Q: What chemical problem does this site pose for a binder?

A: The target, a PIN domain-containing protein from Leptospiraceae, presents strands, helices and loops that mix nonpolar side chains with charges and backbone groups. Covering nonpolar surface is favorable, but polar groups stripped of water need new partners. Every structure and effect on binding here is a computed prediction, a reasonable guess rather than a measurement.

Q: The target sequence is: MIYYIETSIILSIILGDHFNDKAVKIWNAPSEKVSSILTLIEATIVLRRFFKNNKKNLPTQWLSKHEKLLKELLSECSLMKIDESIQSIIELKKDIADCRSLDGIHIATAIFLKDVMHSSNFAFHSFDTRVNEVAAKFGLRPNIA

The starting minibinder, our first template, is: SREKQRRAIERAAQVAGIYLKQIARQGDDFSPEQIADMYLNMAELYLEAGDPEAALEKLAQIQ

Here is the predicted structure of the unmutated complex.
């Protein structure tokens, strides 16, 4: 079973939002976890902005602790680079434009992997409603146990 | 071109890495036939990318 992990799943685990219990269940399910290098970039920016905006209420070590956790979680994932094969999918699949550009990179990466691996056991996990609506047009669905 | 081929080989290696992690971490969930198919798929990716030596290395994993 392959799980593509979109950035919102990682952030829910690390920051403990209202999806946290669901994110932990998704993460702990038996799967090979894949994502994009974009996931590392997005999550790093979110953590640094969160720390900057909440610095008065957070321990001094908050950022380093959370960036360490991010790297530990993503070390379990295979992170795909963004290259011309991803760009080609975005150019061909015009409906990807129905989401934000960064979200389109996630969807294109998942399309690429599902296609080249011929996997019937491929799930796409995100908590972003718009991302899931666009992904569904390409047969990309969560595996909800 | 040589640079385009190098990028294609690099992409094949990324996908092959995913297969290898599946085998290492979840191999008990796969039949011997499914594992052989994974190695065949890896070999095909390397062959299409223009690296027949890497393709042969993957085929050699099939007993």
């Amino acid at each position: 079973m392959i799980y593509y992990i979109e950035t919102s799943i990682i952030l829910s685990i690390i920051l403990g939002d209202h999806f946290n219990d669901k994110a932990v269940k998704i993460w702990n399910a038996p799967s090979e976890k894949v994502s994009s290098i974009l996931t590392l970039i997005e999550a790093t920016i979110v953590l640094r902005r969160f720390f900057k905006n909440n610095k008065k209420n957070l321990p001094t070590q908050w950022l380093s602790k959370h960036e360490k956790l991010l790297k530990e979680l993503l070390s379990e994932c295979s992170l795909m680079k963004i290259d011309e094969s991803i760009q080609s999918i975005i150019e061909l699949k015009k409906d990807i434009a129905d989401c934000r550009s960064l979200d389109g990179i996630h969807i294109a990466t998942a399309i690429f992997l599902k296609d080249v691996m011929h996997s019937s056991n491929f799930a796409f996990h995100s908590f972003d409603t718009r991302v899931n609506e666009v992904a569904a047009k390409f047969g990309l669905r969560p595996n909800i146990a | 071109s040589r640079e385009k081929q190098r990028r294609a080989i690099e992409r094949a290696a990324q996908v092959a890495g995913i297969y290898l992690k599946q085998i290492a971490r979840q191999g008990d969930d796969f039949s011997p036939e499914q594992i052989a198919d994974m190695y065949l798929n890896m070999a095909e990716l390397y062959l299409e990318a223009g690296d027949p030596e890497a393709a042969l290395e993957k085929l050699a994993q099939i007993q």

Is the variant with I18M and R25K, both in the binder's first helix, predicted to be the better binder?

A: No, it is predicted to be worse. Both replacements are conservative, keeping nonpolar character at 18 and positive charge at 25. Neither design settles into a reliable pose, so contacts cannot explain the difference. The template stays.

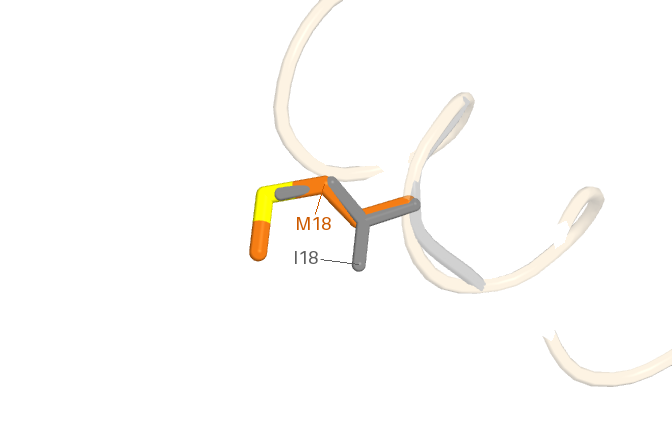
I18M with the old binder laid onto the new pose, the old side chain gray and the new orange; target residues are blue in close-ups, but none is near enough here. Here and below, any dashes link polar atoms that lie close in one sampled model; the text follows the consensus of the predictions, so the two can differ.

Q: Would E10L with Y19K likely compromise the binder's hold?

A: Yes, the predicted hold weakens. The first helix loses an acid and an aromatic ring and gains a leucine and a lysine. Its placement remains uncertain, leaving the cause unknown, and neither replacement is kept.

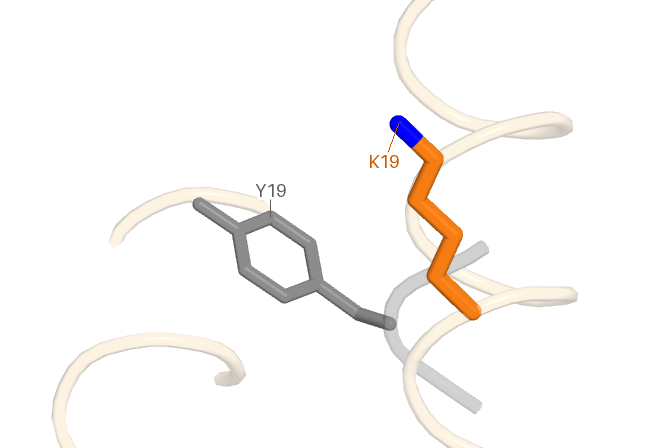
Y19K with the old binder laid onto the new pose and no target residue close enough to draw.

Q: Is R11L with Q14F an upgrade?

A: Yes, a large predicted upgrade, and this becomes the template. A well-defined pose appears, with the binder's L11 against target F112 and its F14 across target S78, L79 and M80. Two polar side chains about a helical turn apart have become nonpolar, plausibly forming a patch that sheds water easily. This variant cannot divide the credit between them.

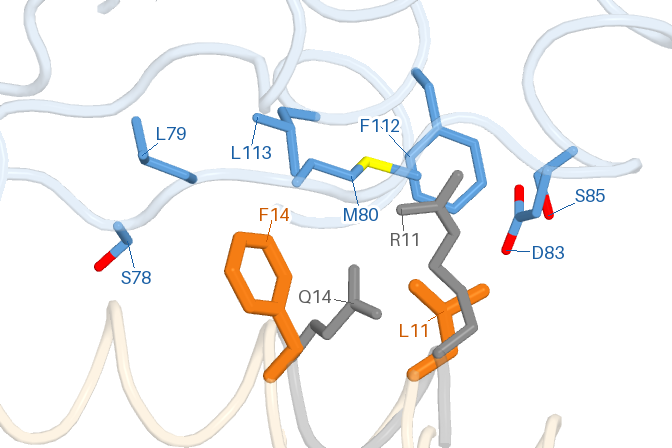
R11L and Q14F with target residues including S78, L79, M80 and F112.

Q: In the model, do R7V and Y19S together tighten or loosen the complex?

A: They loosen the modelled complex greatly and are dropped. In the template, binder R7 forms a salt bridge with target E84, while binder Y19 rests on target M117 and hydrogen-bonds to its backbone. Valine has no charge and serine little reach, so either could account for the pose becoming uncertain.

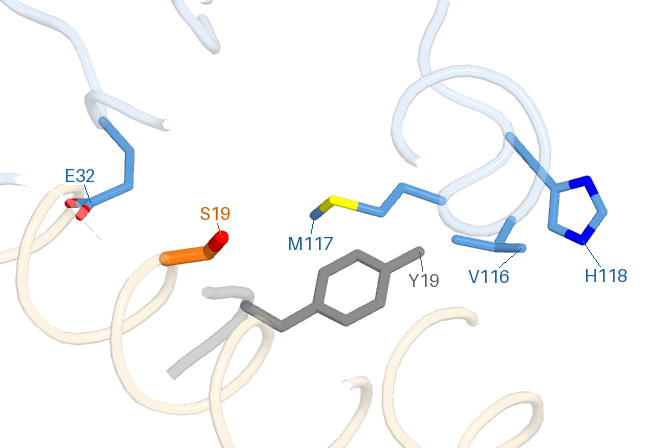
Y19S laid onto the earlier pose, near target E32, V116, M117 and H118.

Q: How does K21I affect recognition of the target?

A: Predicted recognition suffers badly, so K21 stays. This first-helix lysine lies against target E32, and with isoleucine no dependable pose remains. A flexible, positive side chain presumably suits that acidic neighbor better than a branched hydrocarbon does, although no salt bridge is modelled between them.

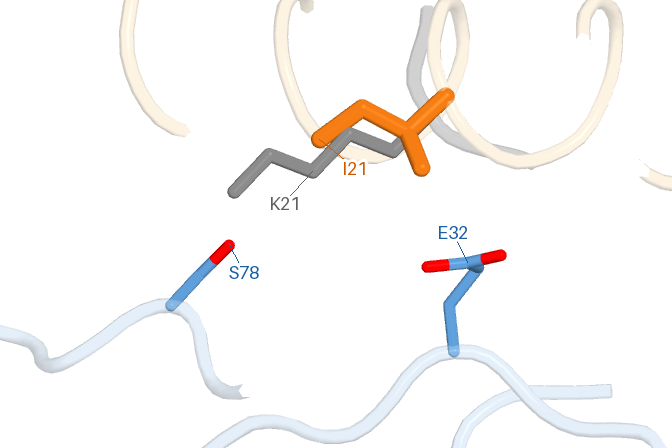
K21I beside target E32 and S78.

Q: Is the F30Y variant predicted to bind better?

A: No, predicted binding is comparable. F30, in the binder's loop, only grazes target M1, and tyrosine's hydroxyl allows a hydrogen bond to that residue's backbone. Such a bond at the rim may merely replace one with water. The template keeps F30.

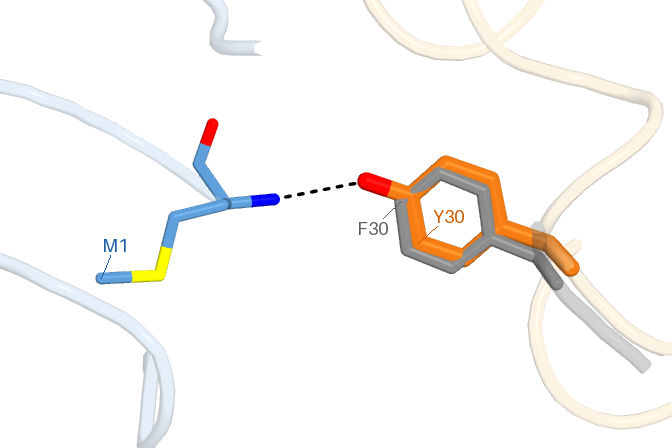
F30Y beside target M1.

Q: Would Q22L with E48K likely compromise the hold?

A: Unlikely; the hold is predicted to tighten, and both enter the template. Binder L22 sits against target I2 and E32 as glutamine did, but offers I2 a fully nonpolar partner. Position 48, in the second helix, has no lasting target contact with either charge. Binder Q26 also moves its hydrogen bond from the backbone of target S31 to that of M1. L22 is the likelier contributor, but it is not tested alone.

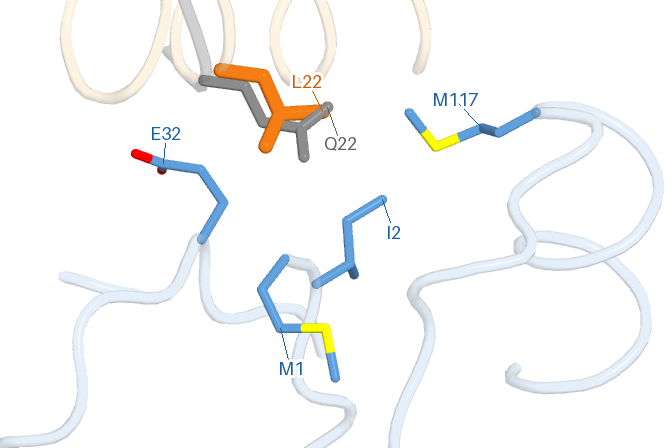
Q22L among target M1, I2, E32 and M117.

Q: Is Q26M an upgrade?

A: No, more of a sidegrade in the prediction, so Q26 stays. Near the end of the first helix, glutamine touches target S31 and bonds to the M1 backbone; methionine gives up the bond and spreads over P30, S31 and E32. Elsewhere, binder Y19 and the D37 backbone gain hydrogen bonds to target S119, while binder L22 leaves I2. These changes seem to cancel.

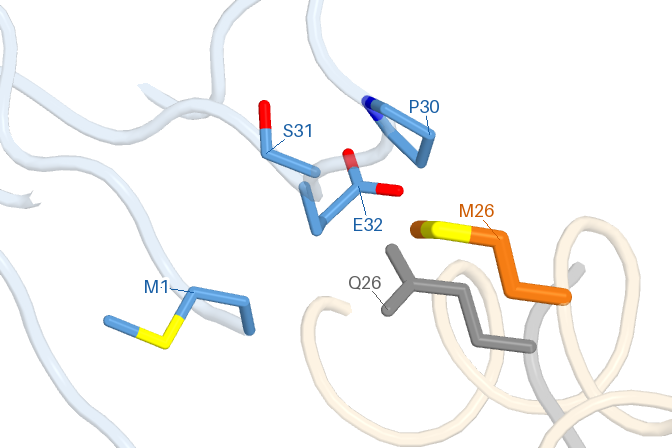
Q26M with target M1, P30, S31 and E32.

Q: Do E10Q and I18W tighten or loosen the modelled complex?

A: They loosen it sharply in the model, and the template stands. Binder E10 makes a salt bridge with target K81, which neutral glutamine cannot preserve. Binder I18 nestles among target V34, S78 and M117, where tryptophan may be too bulky. The variant has no reliable pose, and either replacement could be responsible.

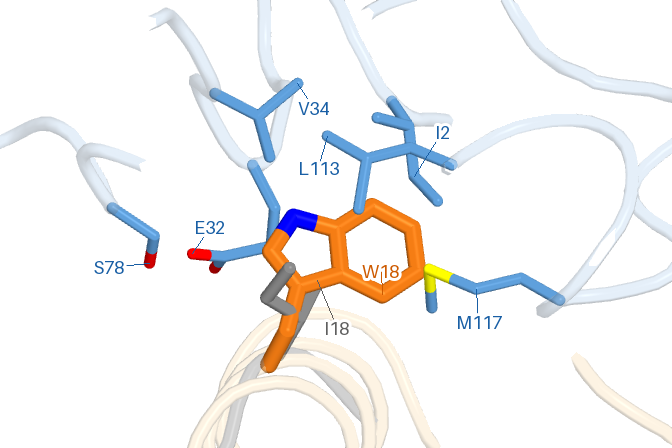
I18W laid onto the earlier pose, near target I2, V34, S78 and M117.

Q: What do Q26S and N41R do to recognition?

A: Predicted recognition suffers, and neither is kept. The short serine loses the binder's contacts with target M1 and S31. In the second helix, N41 only brushes target M117 and H118, whereas arginine lies against H118. That added contact may fail to offset the loss at 26, or may carry its own cost.

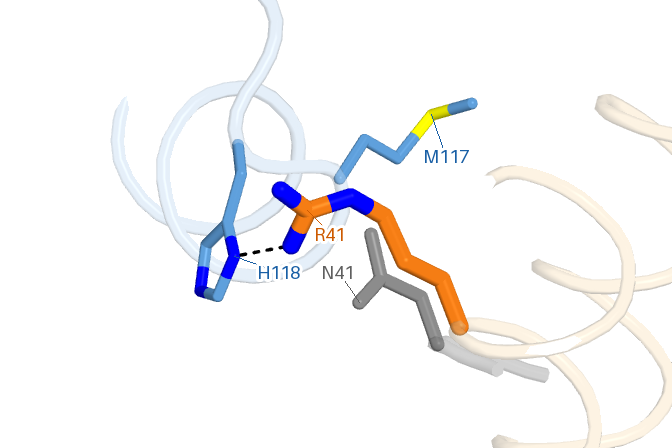
N41R beside target M117 and H118.

Q: Is V15Y predicted to make a better binder?

A: No, a worse one is predicted, so it is set aside. Binder V15 touches target V116 and M117, and tyrosine additionally reaches F112 and L113. Binder I18 gains target I2, and Y19 bonds to the H118 and S119 backbone. However, the R7–E84 salt bridge, L11's contact with F112 and Q26's bond to M1 all disappear. The ring appears to win room at its neighbors' expense.

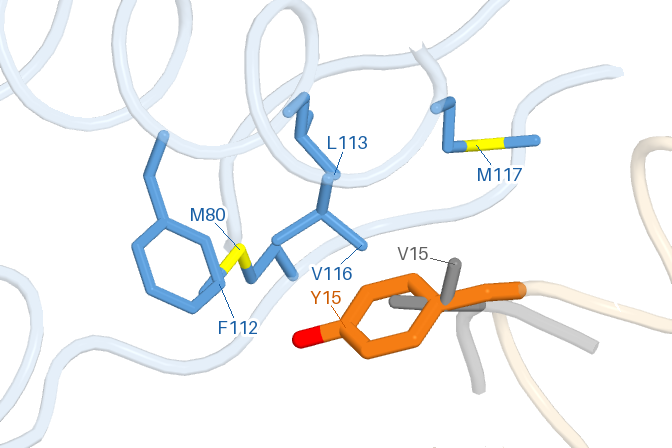
V15Y among target F112, L113, V116 and M117.

Q: Would F14L with Q26E likely compromise the hold?

A: Yes, the predicted hold weakens severely, and both are discarded. Leucine still meets target S78, L79 and M80, but lacks phenylalanine's broad, flat face. Glutamate keeps the bond to the target M1 backbone but brings a negative charge near target E32. Poorer coverage and repulsion are both plausible causes.

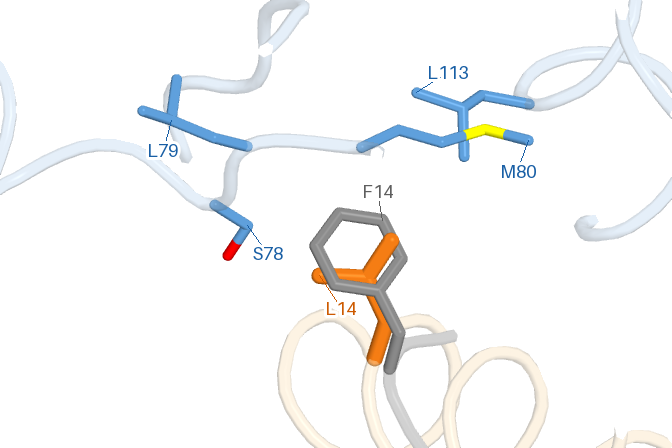
F14L with target S78, L79, M80 and L113.

Q: Is F14Q with N41R an upgrade?

A: No, a large predicted downgrade, leaving the template unchanged. Binder Q14 touches target M80 and hydrogen-bonds to the L79 backbone, in place of the ring's wider packing. Binder R41 bonds to the backbone of target M117 and H118, and to the H118 side chain. The new hydrogen bonds apparently cannot replace the ring.

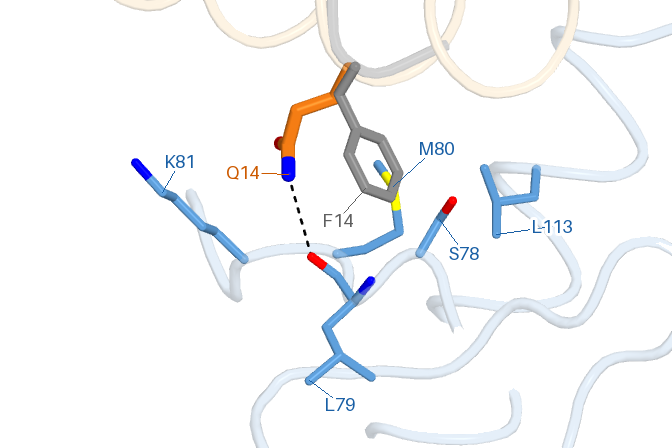
F14Q with target S78, L79, M80 and K81, in the variant that also carries N41R.

Q: Does F14Q alone tighten or loosen the modelled complex?

A: It loosens it greatly in the model, so F14 stays. Glutamine retains only target M80, losing S78 and L79. This isolates position 14: even with L11 present, this stretch of target strand appears to need a large nonpolar cover.

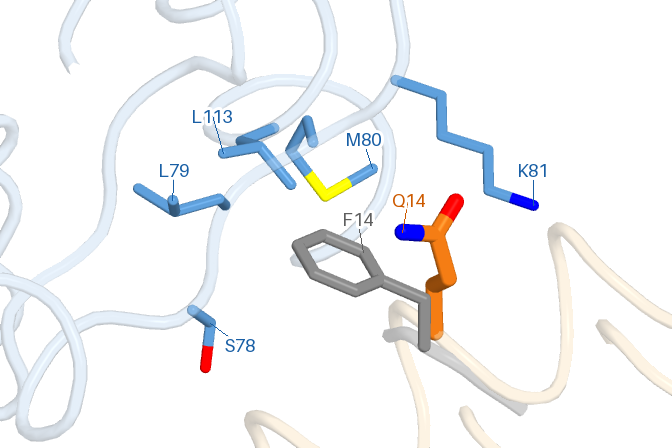
F14Q alone, with target S78, L79, M80 and K81.

Q: How do E10K and I18E affect recognition?

A: Predicted recognition suffers heavily, and neither is adopted. Lysine would face target K81 with a like charge where the binder had a salt bridge. Glutamate would put a charge beside nonpolar target V34 and M117, where isoleucine sat. With the pose now uncertain and both changed together, these remain inferences.

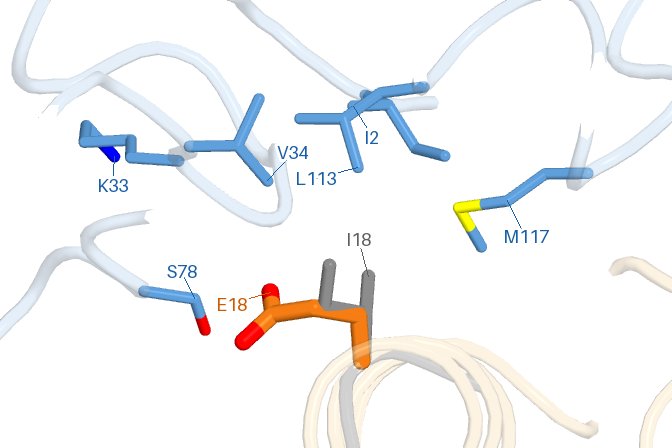
I18E laid onto the earlier pose, near target I2, V34, S78 and M117.

Q: Is the V15L variant predicted to be the better binder?

A: Yes, it is predicted better and becomes the template. Leucine touches the same target V116 and M117 as valine. Binder I18 gains target I2 and Y19 bonds to the H118 and S119 backbone, while Q26 loses its bond to M1. Tyrosine brought those shifts too, but leucine preserves the R7 and L11 contacts, suggesting that it fills the space without crowding.

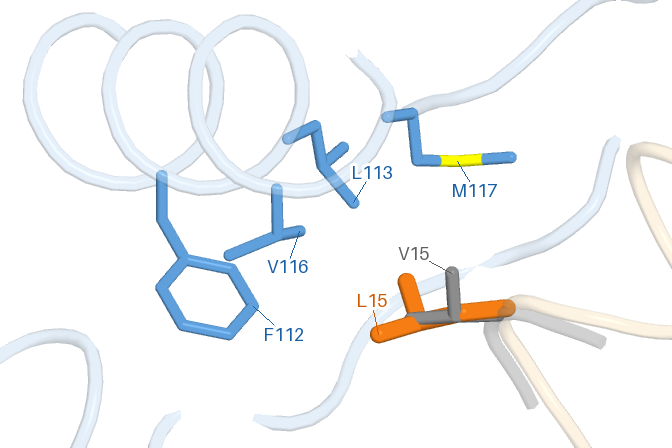
V15L among target F112, L113, V116 and M117.

Q: Would L15Y with K21I likely compromise the hold?

A: Yes, drastically in the prediction, and the template is retained. The binder's leucine against target V116 and M117 and its lysine against E32 are both replaced, and no trustworthy pose survives. Y15 and I21 each fared poorly alone, and combining them rescues neither.

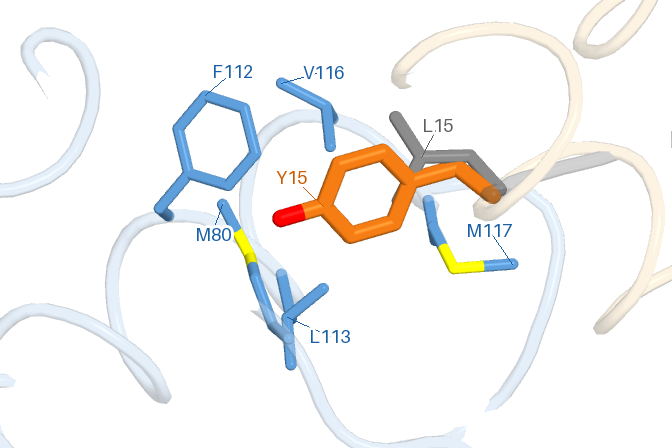
L15Y laid onto the earlier pose, near target F112, L113, V116 and M117.

Q: Is L22Q with Q26F an upgrade?

A: No, a steep predicted downgrade, so both are dropped. Binder Q22 keeps target I2 and E32 but loses M1. F26 still touches target P30 and S31 but cannot make the bond to the S31 backbone that Q26 has in this template. Binder R25 takes up that bond, close to the like-charged target K33. Binder I18 also loses I2, and Y19 its bonds to H118 and S119. The disruption is widespread and cannot be assigned to one replacement.

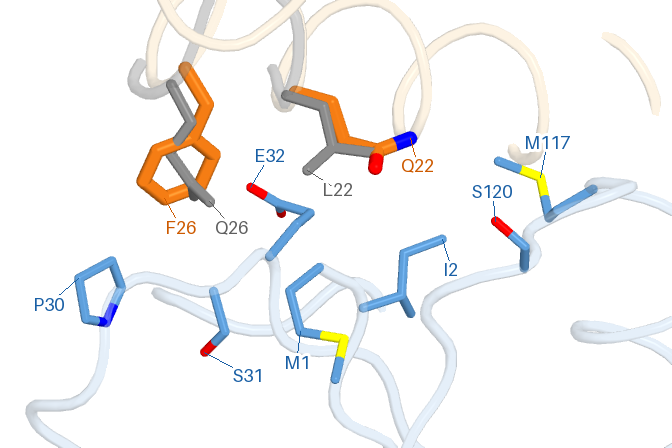
L22Q and Q26F with target residues including M1, I2, P30, S31 and E32.

Q: Does L15E tighten or loosen the modelled complex?

A: It loosens it greatly in the model, and L15 stays. Glutamate still touches target V116 and M117, but neither can compensate a charge removed from water, which probably explains the loss.

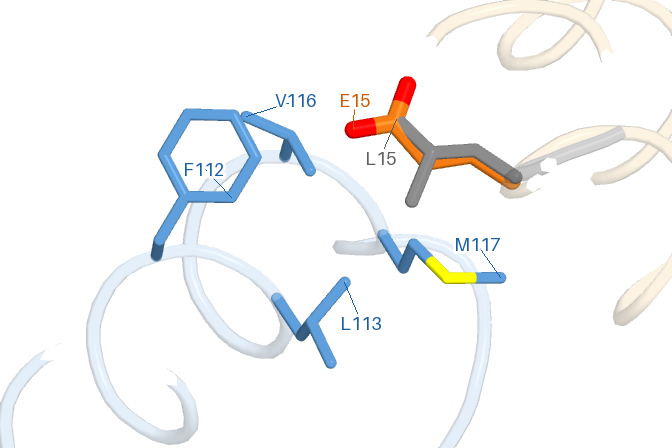
L15E among target F112, L113, V116 and M117.

Q: Which design comes out best overall?

A: The one carrying R11L, Q14F, V15L, Q22L and E48K. It has a confidently modelled interface and is predicted to bind far better than the start.

Its sequence is: SREKQRRAIELAAFLAGIYLKLIARQGDDFSPEQIADMYLNMAELYLKAGDPEAALEKLAQIQ

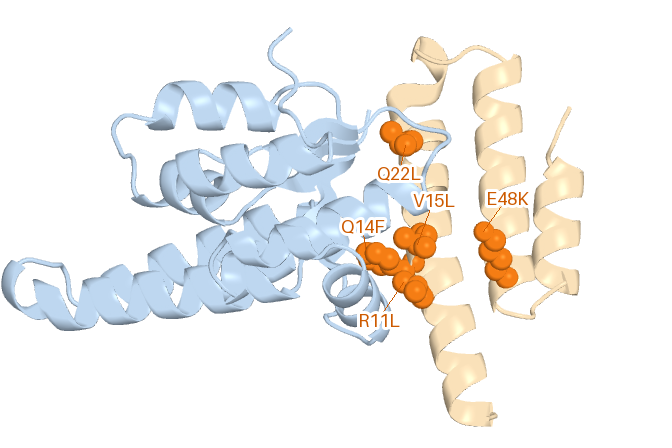
The final complex, with the target pale blue, the binder pale orange and side chains that differ from the start as orange spheres.

Q: What does this target want from a binder?

A: The predictions favor a nonpolar stripe along the binder's first helix: L11 on target F112, F14 across S78 to M80, L15 on V116 and M117, I18 among I2, V34, S78 and M117, and L22 on M1, I2 and E32. The clearest evidence is for a large nonpolar side chain at 14 and a medium-sized one at 15; the others change only in pairs.

Polar partners border that stripe. Binder R7 pairs with target E84, K21 and R25 meet E32, and Q26 bonds to the S31 backbone. Binder Y19, D37, N41 and E44 make hydrogen bonds along target V116 to S119. Methionine at 26 and tyrosine at 30 appear tolerated.

The predictions disfavor glutamine at 14, an acid or a bulky ring at 15 and isoleucine at 21. Less certainly, they argue against bulk or charge at 18 and like charges near target E32 or K81. Extra hydrogen bonds seem a poor trade for well-fitted nonpolar packing.